# Charge and Shape at a Mixed Surface: An Antibody Fv Against Citrate Lyase Subunit Gamma

## The site and the starting antibody

The chemical problem at this site was one of crowded, opposing charges. Lys27, Lys51, Lys58 and Arg25 lay close to Asp29, Glu59 and Asp60, while a second acidic cluster, Asp6, Glu8 and Glu91, bordered small greasy patches at Leu7 and Leu87. A binder therefore had to match charge residue by residue and still find something nonpolar to cover.

The target was the gamma subunit of citrate lyase from an unclassified *Oceanispirochaeta*, the acyl carrier protein of that enzyme. The binder was an antibody Fv. Its residues carry the prefixes H: and L: for the heavy and light chains; residues without a prefix belong to the target. Numbering runs sequentially along each chain as shown, not by an antibody scheme.

Target sequence: MQRSSDLETSAGSTGKSDVLVTVQRIKGDLKIELKSTLKNLYSESQKLIIKDTVNKLKEDHLLISVEDNQALDFVLKARLKAAVSALQRTEESS

Starting antibody, the first reference: VH: QVQLVQSGAEVKKPGASVKVSCKASGYNFNRFFMHWVRQAPGQRLEWMGDILVGRNDIGYNQKFKGRVTITRDTSASTAYMELSSLRSEDTAVYYCARERRRAFASWGQGTLVTVSS VL: DIVMTQSPLSLPVTPGEPASISCRSRQSLLNSLGNNRLAWYLQKPGQSPQLLIYKASNRASGVPDRFSGSGSGTDFTLKISRVEAEDVGVYYCFQSLEEPYTFGGGTKLEIK

The predicted pose of the binder on its target:
Amino acid sequence: MQRSSDLETSAGSTGKSDVLVTVQRIKGDLKIELKSTLKNLYSESQKLIIKDTVNKLKEDHLLISVEDNQALDFVLKARLKAAVSALQRTEESS
Amino acid sequence: QVQLVQSGAEVKKPGASVKVSCKASGYNFNRFFMHWVRQAPGQRLEWMGDILVGRNDIGYNQKFKGRVTITRDTSASTAYMELSSLRSEDTAVYYCARERRRAFASWGQGTLVTVSS
Amino acid sequence: DIVMTQSPLSLPVTPGEPASISCRSRQSLLNSLGNNRLAWYLQKPGQSPQLLIYKASNRASGVPDRFSGSGSGTDFTLKISRVEAEDVGVYYCFQSLEEPYTFGGGTKLEIK
Repeated sequence: MQRSSDLETSAGSTGKSDVLVTVQRIKGDLKIELKSTLKNLYSESQKLIIKDTVNKLKEDHLLISVEDNQALDFVLKARLKAAVSALQRTEESS
Repeated sequence: QVQLVQSGAEVKKPGASVKVSCKASGYNFNRFFMHWVRQAPGQRLEWMGDILVGRNDIGYNQKFKGRVTITRDTSASTAYMELSSLRSEDTAVYYCARERRRAFASWGQGTLVTVSS
Repeated sequence: DIVMTQSPLSLPVTPGEPASISCRSRQSLLNSLGNNRLAWYLQKPGQSPQLLIYKASNRASGVPDRFSGSGSGTDFTLKISRVEAEDVGVYYCFQSLEEPYTFGGGTKLEIK
């Protein structure tokens, strides 16, 4: 599982009932890329969850890549919060 | 603690170039946009351009018609702004600023560039 | 370019009294998330600008709660509930919706 780097962060996995969320800063506006085992069935609800979570974390211009393997909504939220929070850290590079 | 420390004041003749440095500390330089903003005497603030440091993604205000060049040295945690073909109207204080949440929470101390014949 | 217009240009205020500053943009500053890409800065005499408000209504860290921002779309207001002597300076609104990002013309707050 990839942890984090200066340019992108991730949380979760593609294992059963989990989701891998990867986040990076971009120019422009928010971009969401979804990959799901239940393709198109939940994509609009997942986009709403992602947008709401990004708003609550006071971010906006991110590329968010989501690889979903039947994760529940609260799992998606938790993985997204973890990945975004890691990107928000201001600590100097070692 | 986030700090942005800029190079010292410069006096230039018309037609010359100036390169202002901005050394960053107290945060991960590669992860955030750095912006350049100037202010001529008695005038409003004016955005010049930005860079997403780690990706070297750069945007420019077209007003400057390619006279501005933004670069960085990641090993020195330093951003640069170079303005060429200087005119008297380019006399201003030049600031670097680090972005968070599409706003500039941290600013350099400013660098006065004076262009006079 | 998105033109940003502030009023008033000069604002003399008695200490302890409220102040209100208006900013208008020629086009909506809402992004795809429904956030207003509008910030307010204060530039005190001889200093670098300092962030007061981001996303139209969120106070930056360390900014006193007497400062508040409101508005959406094209019309925005910065309010100071009780002006203090340290609030003197020029206030700028700023849009970061589309390049080139642009500032308003400024509002000079003075103690009378």

Structures and binding effects alike were computed, not measured, and experiments could disagree with them.

In the starting model, the first heavy-chain loop (CDR-H1) lay along the acidic helix ends, H:Asp50 paired with Lys27, and the light chain reached Asp29, Asn55 and Asp60.

## H:33 and the light-chain loops

Round 1 combined H:F33W with L:S32R. H:Phe33, in CDR-H1, had rested against Ile26, Lys27 and His61; L:Ser32, in CDR-L1, had hydrogen-bonded to Asp29 through both backbone and side chain. The pair was computed to be unfavorable, and the reference stayed. H:Trp33 kept only Lys27, and L:Arg32 turned to the backbone of Leu30. The placement of the antibody also shifted. The larger ring probably fitted less well here, though the two substitutions were not separated.

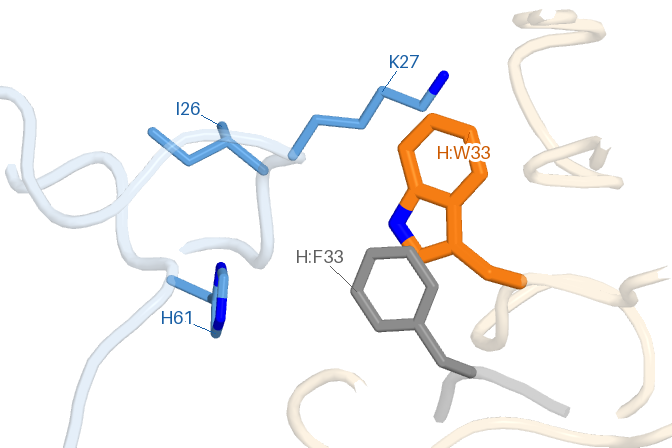
Close-up of H:F33W near Ile26, Lys27 and His61, with the old side chain in gray, the new one in orange and target residues in blue. Each close-up shows one of several predicted models, with close polar atoms joined by dashes; the text goes by what most predictions agree on, which may be fewer bonds.

Round 2 paired H:R101H with L:E99I. H:Arg101, in CDR-H3, had lain against Lys58, and L:Glu99, in CDR-L3, had formed a salt bridge with Lys27. The model saw essentially no change, so neither was carried forward. H:His101 hydrogen-bonded to the backbone of Lys58, while L:Ile99 made no steady contact. The lost salt bridge may have mattered little because H:Asp50 also paired with Lys27.

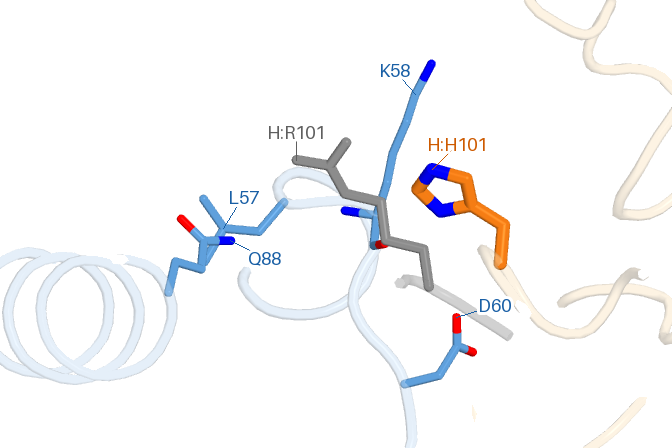
Close-up of H:R101H with Leu57, Lys58, Asp60 and Gln88.

Round 3 brought three substitutions: H:G26S, L:S32I and L:N35R. The backbone of H:Gly26 had bonded to Glu92, L:Ser32 to Asp29, and the side chain of L:Asn35 to Asn55. Predicted binding was about level with the reference, which was kept. H:Ser26 bonded through its backbone to Ser93 instead, L:Ile32 only grazed Asp29, Leu30 and Lys51, and L:Arg35 preserved the bond to Asn55. That preserved bond may have helped offset the polar contacts lost at L:32.

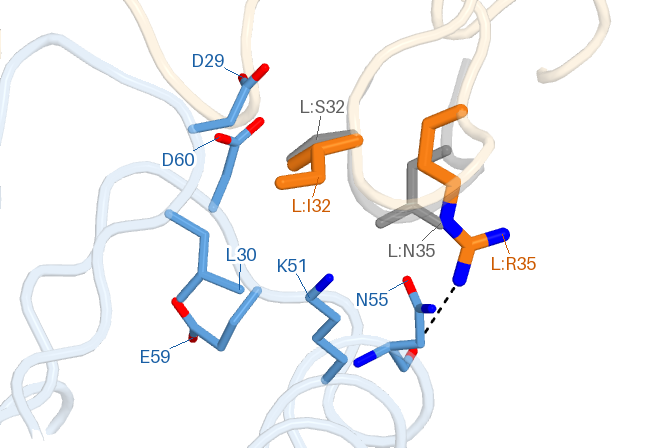
Close-up of L:N35R and L:S32I with Asp29, Leu30, Lys51, Asn55, Glu59 and Asp60.

Round 4 joined H:R98A to L:K55R. H:Arg98 had merely brushed Thr90; L:Lys55, in CDR-L2, had hydrogen-bonded to the backbone of Glu59. The double change was expected neither to help nor to hurt, and it was set aside. L:Arg55 reached the backbone of both Lys58 and Glu59 and formed a salt bridge with Asp60, whereas H:Ala98 touched nothing steadily. Elsewhere H:Arg31 gave up contacts with Ser5, Asp6 and Arg25, which may have cancelled the gain.

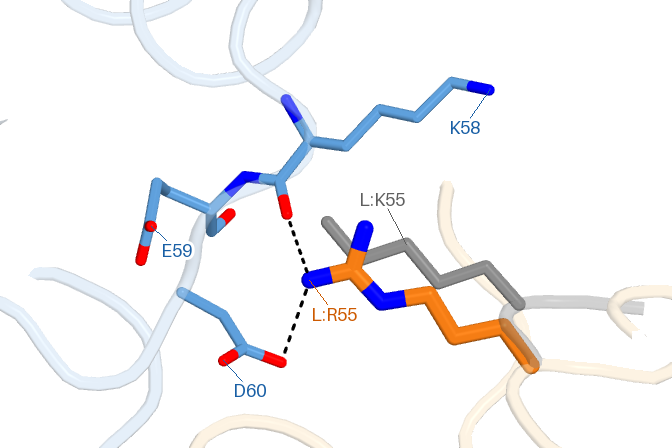
Close-up of L:K55R with Lys58, Glu59 and Asp60.

Round 5 returned to H:Phe33 and L:Glu99, with their original contacts, through H:F33V and L:E99D. By the model, this version was about as likely to bind as the reference, which again stood. H:Val33 kept Lys27 but not Ile26 or His61. L:Asp99 lost the salt bridge to Lys27, probably because its side chain is shorter than that of glutamate.

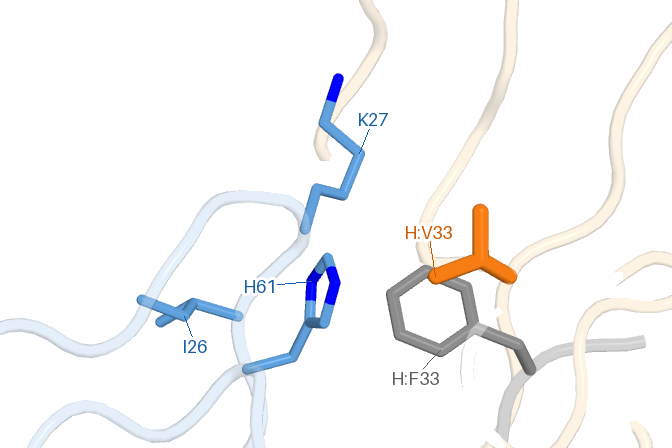
Close-up of H:F33V with Ile26, Lys27 and His61.

Round 6 combined H:F33I with L:S32D, at positions where H:Phe33 still covered Ile26, Lys27 and His61 and L:Ser32 still bonded to Asp29. This was a better predicted binder and became the new reference. H:Ile33 stayed against Lys27 and His61. L:Asp32 gave up Asp29 and lightly touched Lys51, a basic neighbor that plausibly suits an acid better than it suited the arginine of round 1. The placement shifted as well, and the two contributions cannot be told apart.

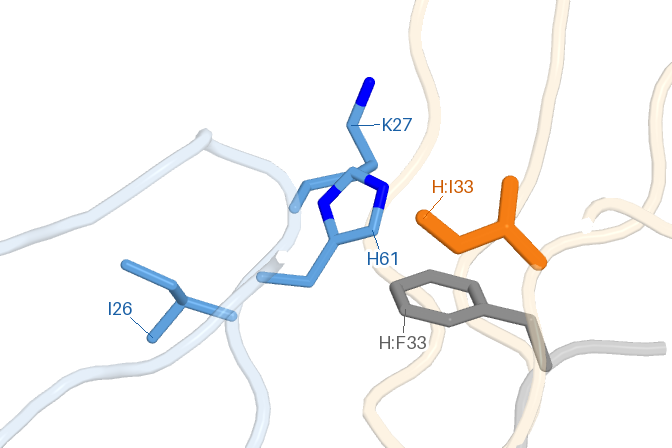
Close-up of H:F33I with Ile26, Lys27 and His61.

## CDR-H2, CDR-H3 and the base of CDR-L1

Round 7 introduced H:D57P and L:N35D. H:Asp57, in CDR-H2, lay against Lys27, and L:Asn35 hydrogen-bonded to Asn55. Together they were predicted to impair binding, and the reference was retained. H:Pro57 still touched Lys27 but no longer offered it a negative charge, and L:Asp35 had no steady contact. Either loss could have contributed.

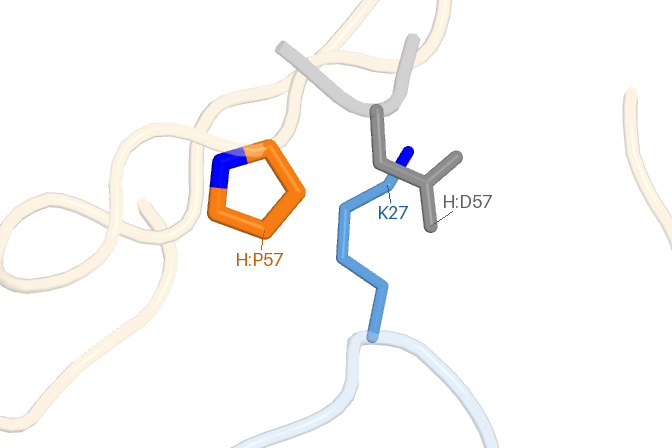
Close-up of H:D57P with Lys27.

Round 8 made three heavy-chain substitutions: N30L, R101H and R102Y. H:Asn30 had no steady contact in the current reference, and H:Arg101 only skimmed Lys58 and Asp60. H:Arg102 formed a salt bridge with Asp29, hydrogen-bonded to His61 and lay against Asp60 and His61. The set was expected to help and was adopted as the reference. H:Tyr102 hydrogen-bonded to the backbone of Lys27 and Asp29 and to His61, and lay against Asp29, Asp60 and His61; H:His101 bonded to Asp60. H:Leu30 still made no steady contact. Tyrosine probably suited this mixed surface because it offers both an aromatic face and a polar group, but the three changes were never tested singly from this reference. The salt bridge from L:Glu99 to Lys27 disappeared without preventing the gain.

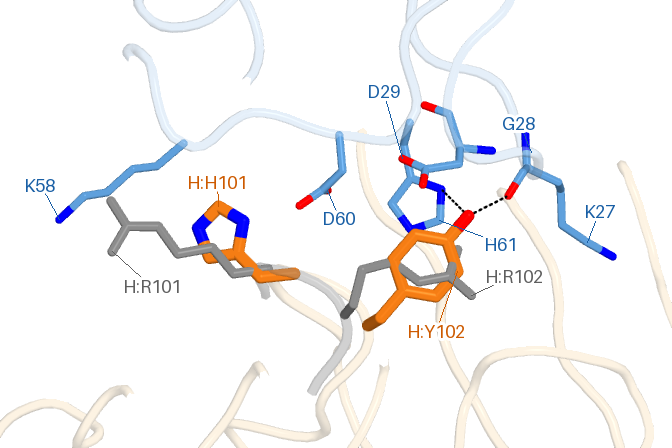
Close-up of H:R102Y and H:R101H with Lys27, Gly28, Asp29, Lys58, Asp60 and His61.

Round 9 tested H:E99H with L:L33A. H:Glu99 hydrogen-bonded to His61 and rested on it. L:Leu33 covered Leu30 and Lys51, and its backbone bonded to Asn55. The result was a much poorer predicted binder, so the reference did not change. H:His99 kept its contacts with His61, but L:Ala33 retained only a faint touch on Asn55. Lost nonpolar cover at L:33 is the likelier cause, though not an isolated one.

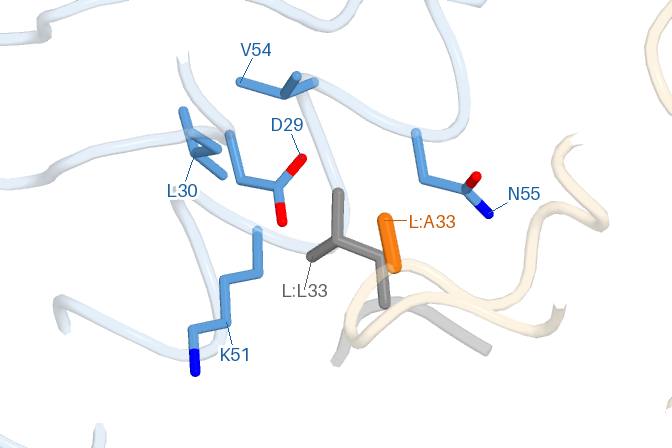
Close-up of L:L33A with Asp29, Leu30, Lys51, Val54 and Asn55.

## CDR-H1 on the helix and the loops around Lys27

Round 10 combined H:N28Y, H:G59L and L:L33I. H:Asn28 had hydrogen-bonded to the backbone of Thr90, with further backbone pairing to Glu91 and Ser93. H:Gly59 grazed Lys27, and L:Leu33 held Leu30, Lys51 and Asn55 as before. The trio was computed to be strongly unfavorable and was dropped. H:Tyr28 lay against Thr90, Glu91 and Ser94 without those hydrogen bonds, H:Leu59 still only grazed Lys27, and L:Ile33 kept Leu30 alone. Lost polar pairing at H:28 and lost cover at L:33 could both have hurt.

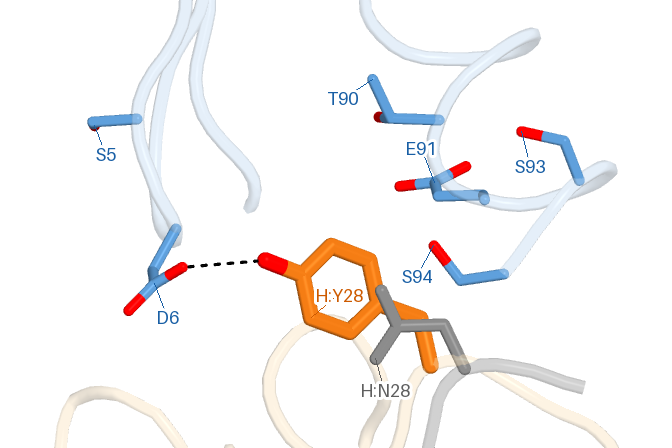
Close-up of H:N28Y with Ser5, Asp6, Thr90, Glu91, Ser93 and Ser94.

Round 11 paired H:R31S with H:E99D. H:Arg31 had hydrogen-bonded to the backbone of Leu7 and to Thr90 while lying against Leu7 and Glu91; H:Glu99 still engaged His61. Predicted binding was practically unchanged, and the reference remained in place. H:Ser31 touched only Glu91, and H:Asp99 kept the hydrogen bond to His61. The arginine's contacts were apparently not essential, perhaps partly because H:Asp57 gained a salt bridge with Lys27.

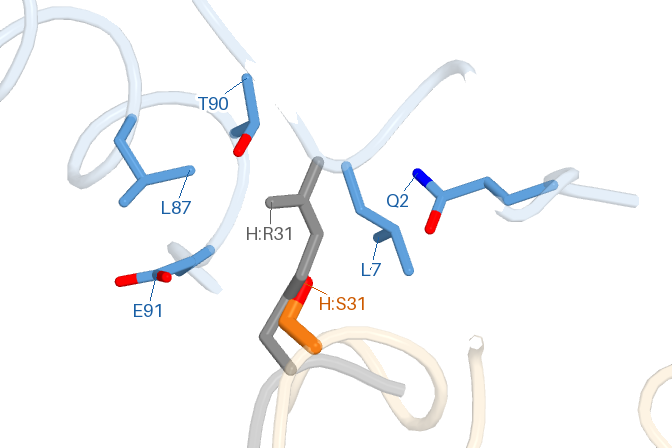
Close-up of H:R31S with Gln2, Leu7, Leu87, Thr90 and Glu91.

Round 12 joined H:G26H and H:D50W. H:Gly26 brushed Ser94, while H:Asp50 formed a salt bridge with Lys27. This version was less likely to bind, by the model, and was not kept. H:His26 had no steady contact. H:Trp50 covered Lys27 and His61, but a neutral ring cannot replace a negative charge beside lysine, which probably counted against it even though H:Asp57 formed a salt bridge there.

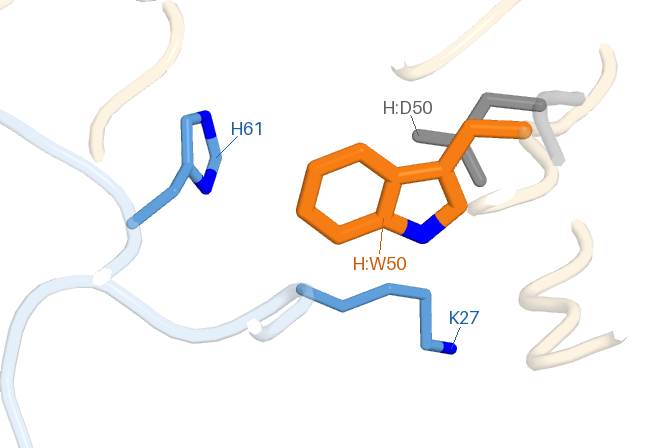
Close-up of H:D50W with Lys27 and His61.

Round 13 changed H:Phe32, which lay against Glu91, and H:Tyr102, with its contacts to Lys27, Asp29, Asp60 and His61, through H:F32V and H:Y102Q. The pair was expected to hurt, and the reference held. H:Val32 still met Glu91. H:Gln102 kept Asp60 and His61 but lost the hydrogen bonds, and it has no aromatic ring to compensate, a plausible reason for the decline.

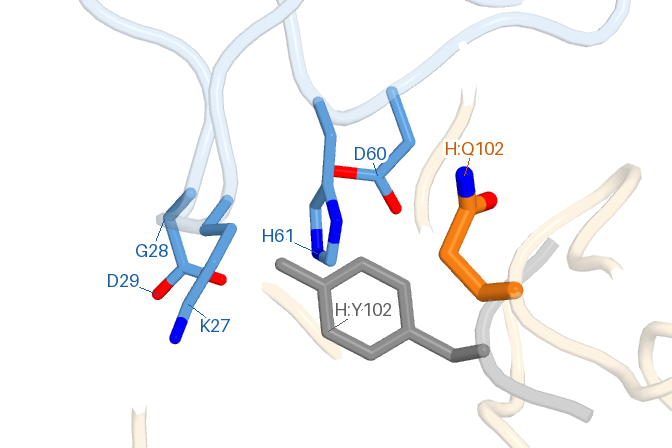
Close-up of H:Y102Q with Lys27, Gly28, Asp29, Asp60 and His61.

Round 14 put H:Y102D, at that same tyrosine, together with H:I58V, where isoleucine only grazed Lys27. The combination was predicted to impair binding severely and was discarded. H:Val58 touched Lys27 as lightly as before. H:Asp102 sat near Asp29, so repulsion between like charges is the probable reason.

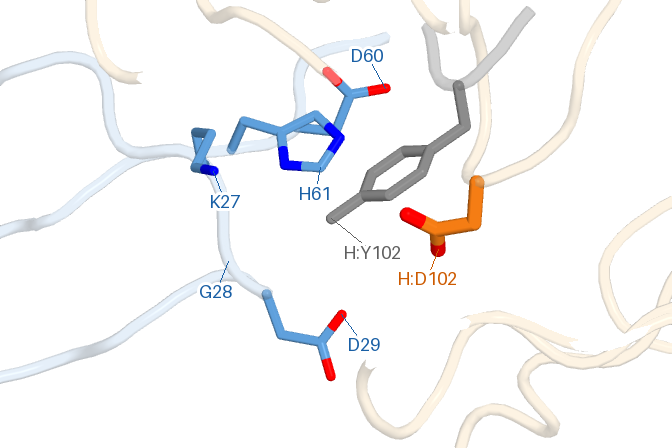
Close-up of H:Y102D with Lys27, Gly28, Asp29, Asp60 and His61.

Round 15 combined H:R31F with L:L97Y. H:Arg31 had its earlier contacts with Leu7, Thr90 and Glu91, and L:Leu97 had no steady contact. The change was predicted to improve binding and was carried into the reference. H:Phe31 covered Leu7, Leu87, Thr90 and Glu91, whereas L:Tyr97 still touched nothing steadily. Nonpolar cover over the two leucines is the likely source of the gain.

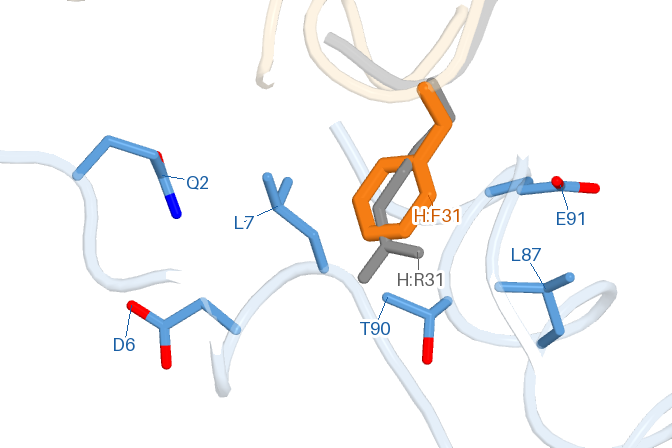
Close-up of H:R31F with Gln2, Asp6, Leu7, Leu87, Thr90 and Glu91.

Round 16 introduced H:G54A and H:I58W in CDR-H2. H:Gly54 had grazed Gln2 and Leu7, and H:Ile58 had grazed Lys27. The outcome was a far poorer predicted binder, and the reference was left unaltered. H:Ala54 settled against Leu7, and H:Trp58 made no more of Lys27 than isoleucine had. Backbone bonds from H:Asn28 to Glu91 and Ser93 were lost, but the contacts do not fully explain so large a drop.

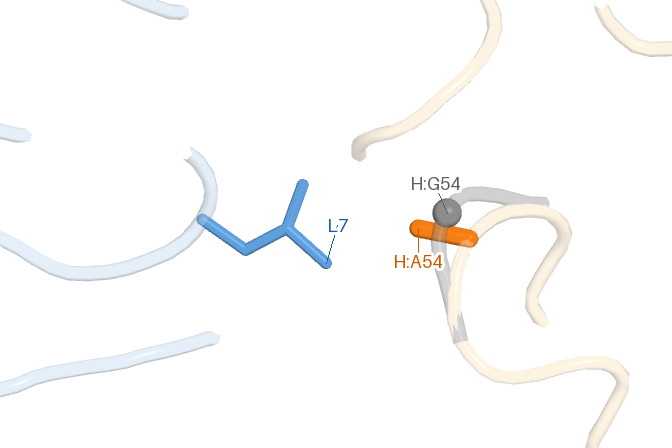
Close-up of H:G54A with Leu7.

## The final complex

The best predicted design was the reference set in round 15. It carried H:N30L, H:R31F, H:F33I, H:R101H, H:R102Y, L:S32D and L:L97Y, and was computed to be far more favorable than the starting antibody.

Final antibody: VH: QVQLVQSGAEVKKPGASVKVSCKASGYNFLFFIMHWVRQAPGQRLEWMGDILVGRNDIGYNQKFKGRVTITRDTSASTAYMELSSLRSEDTAVYYCARERHYAFASWGQGTLVTVSS VL: DIVMTQSPLSLPVTPGEPASISCRSRQSLLNDLGNNRLAWYLQKPGQSPQLLIYKASNRASGVPDRFSGSGSGTDFTLKISRVEAEDVGVYYCFQSYEEPYTFGGGTKLEIK

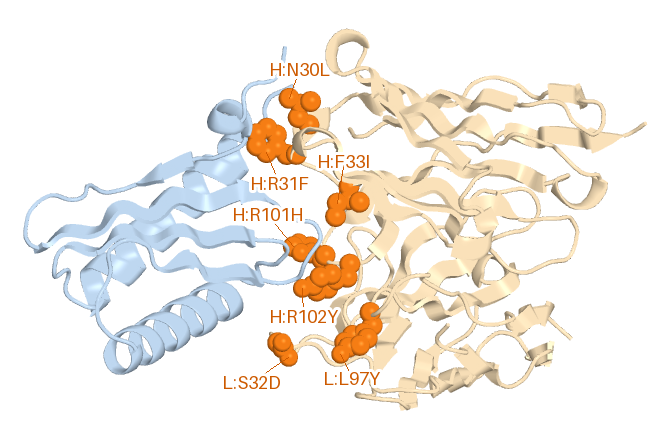
The whole final complex, with the target in pale blue, the binder in pale orange and the side chains that differ from the start as orange spheres.

## What this target wants from a binder

The predictions favored an acid facing Lys27, supplied by H:Asp50 with H:Asp57 beside it; replacing either was unfavorable in combination. L:Glu99 seemed dispensable. Near Asp29, Asp60 and His61, they favored tyrosine at H:102 over glutamine and especially over aspartate, whose charge is wrong for that spot.

On the helix side, phenylalanine at H:31 suited Leu7 and Leu87, while H:Asn28 was best left to its polar pairing. At H:33, isoleucine appeared in a favorable pair, valine in a neutral one and tryptophan in an unfavorable one, which hints at a mid-sized nonpolar side chain.

On the light chain, the predictions favored keeping leucine at L:33, since both rounds that replaced it fell sharply, though always with other changes. Aspartate at L:32, near Lys51, accompanied a gain, and L:55 accepted either basic residue. Changes at H:54 and H:58 are best avoided, with the caveat that their separate effects remain unresolved.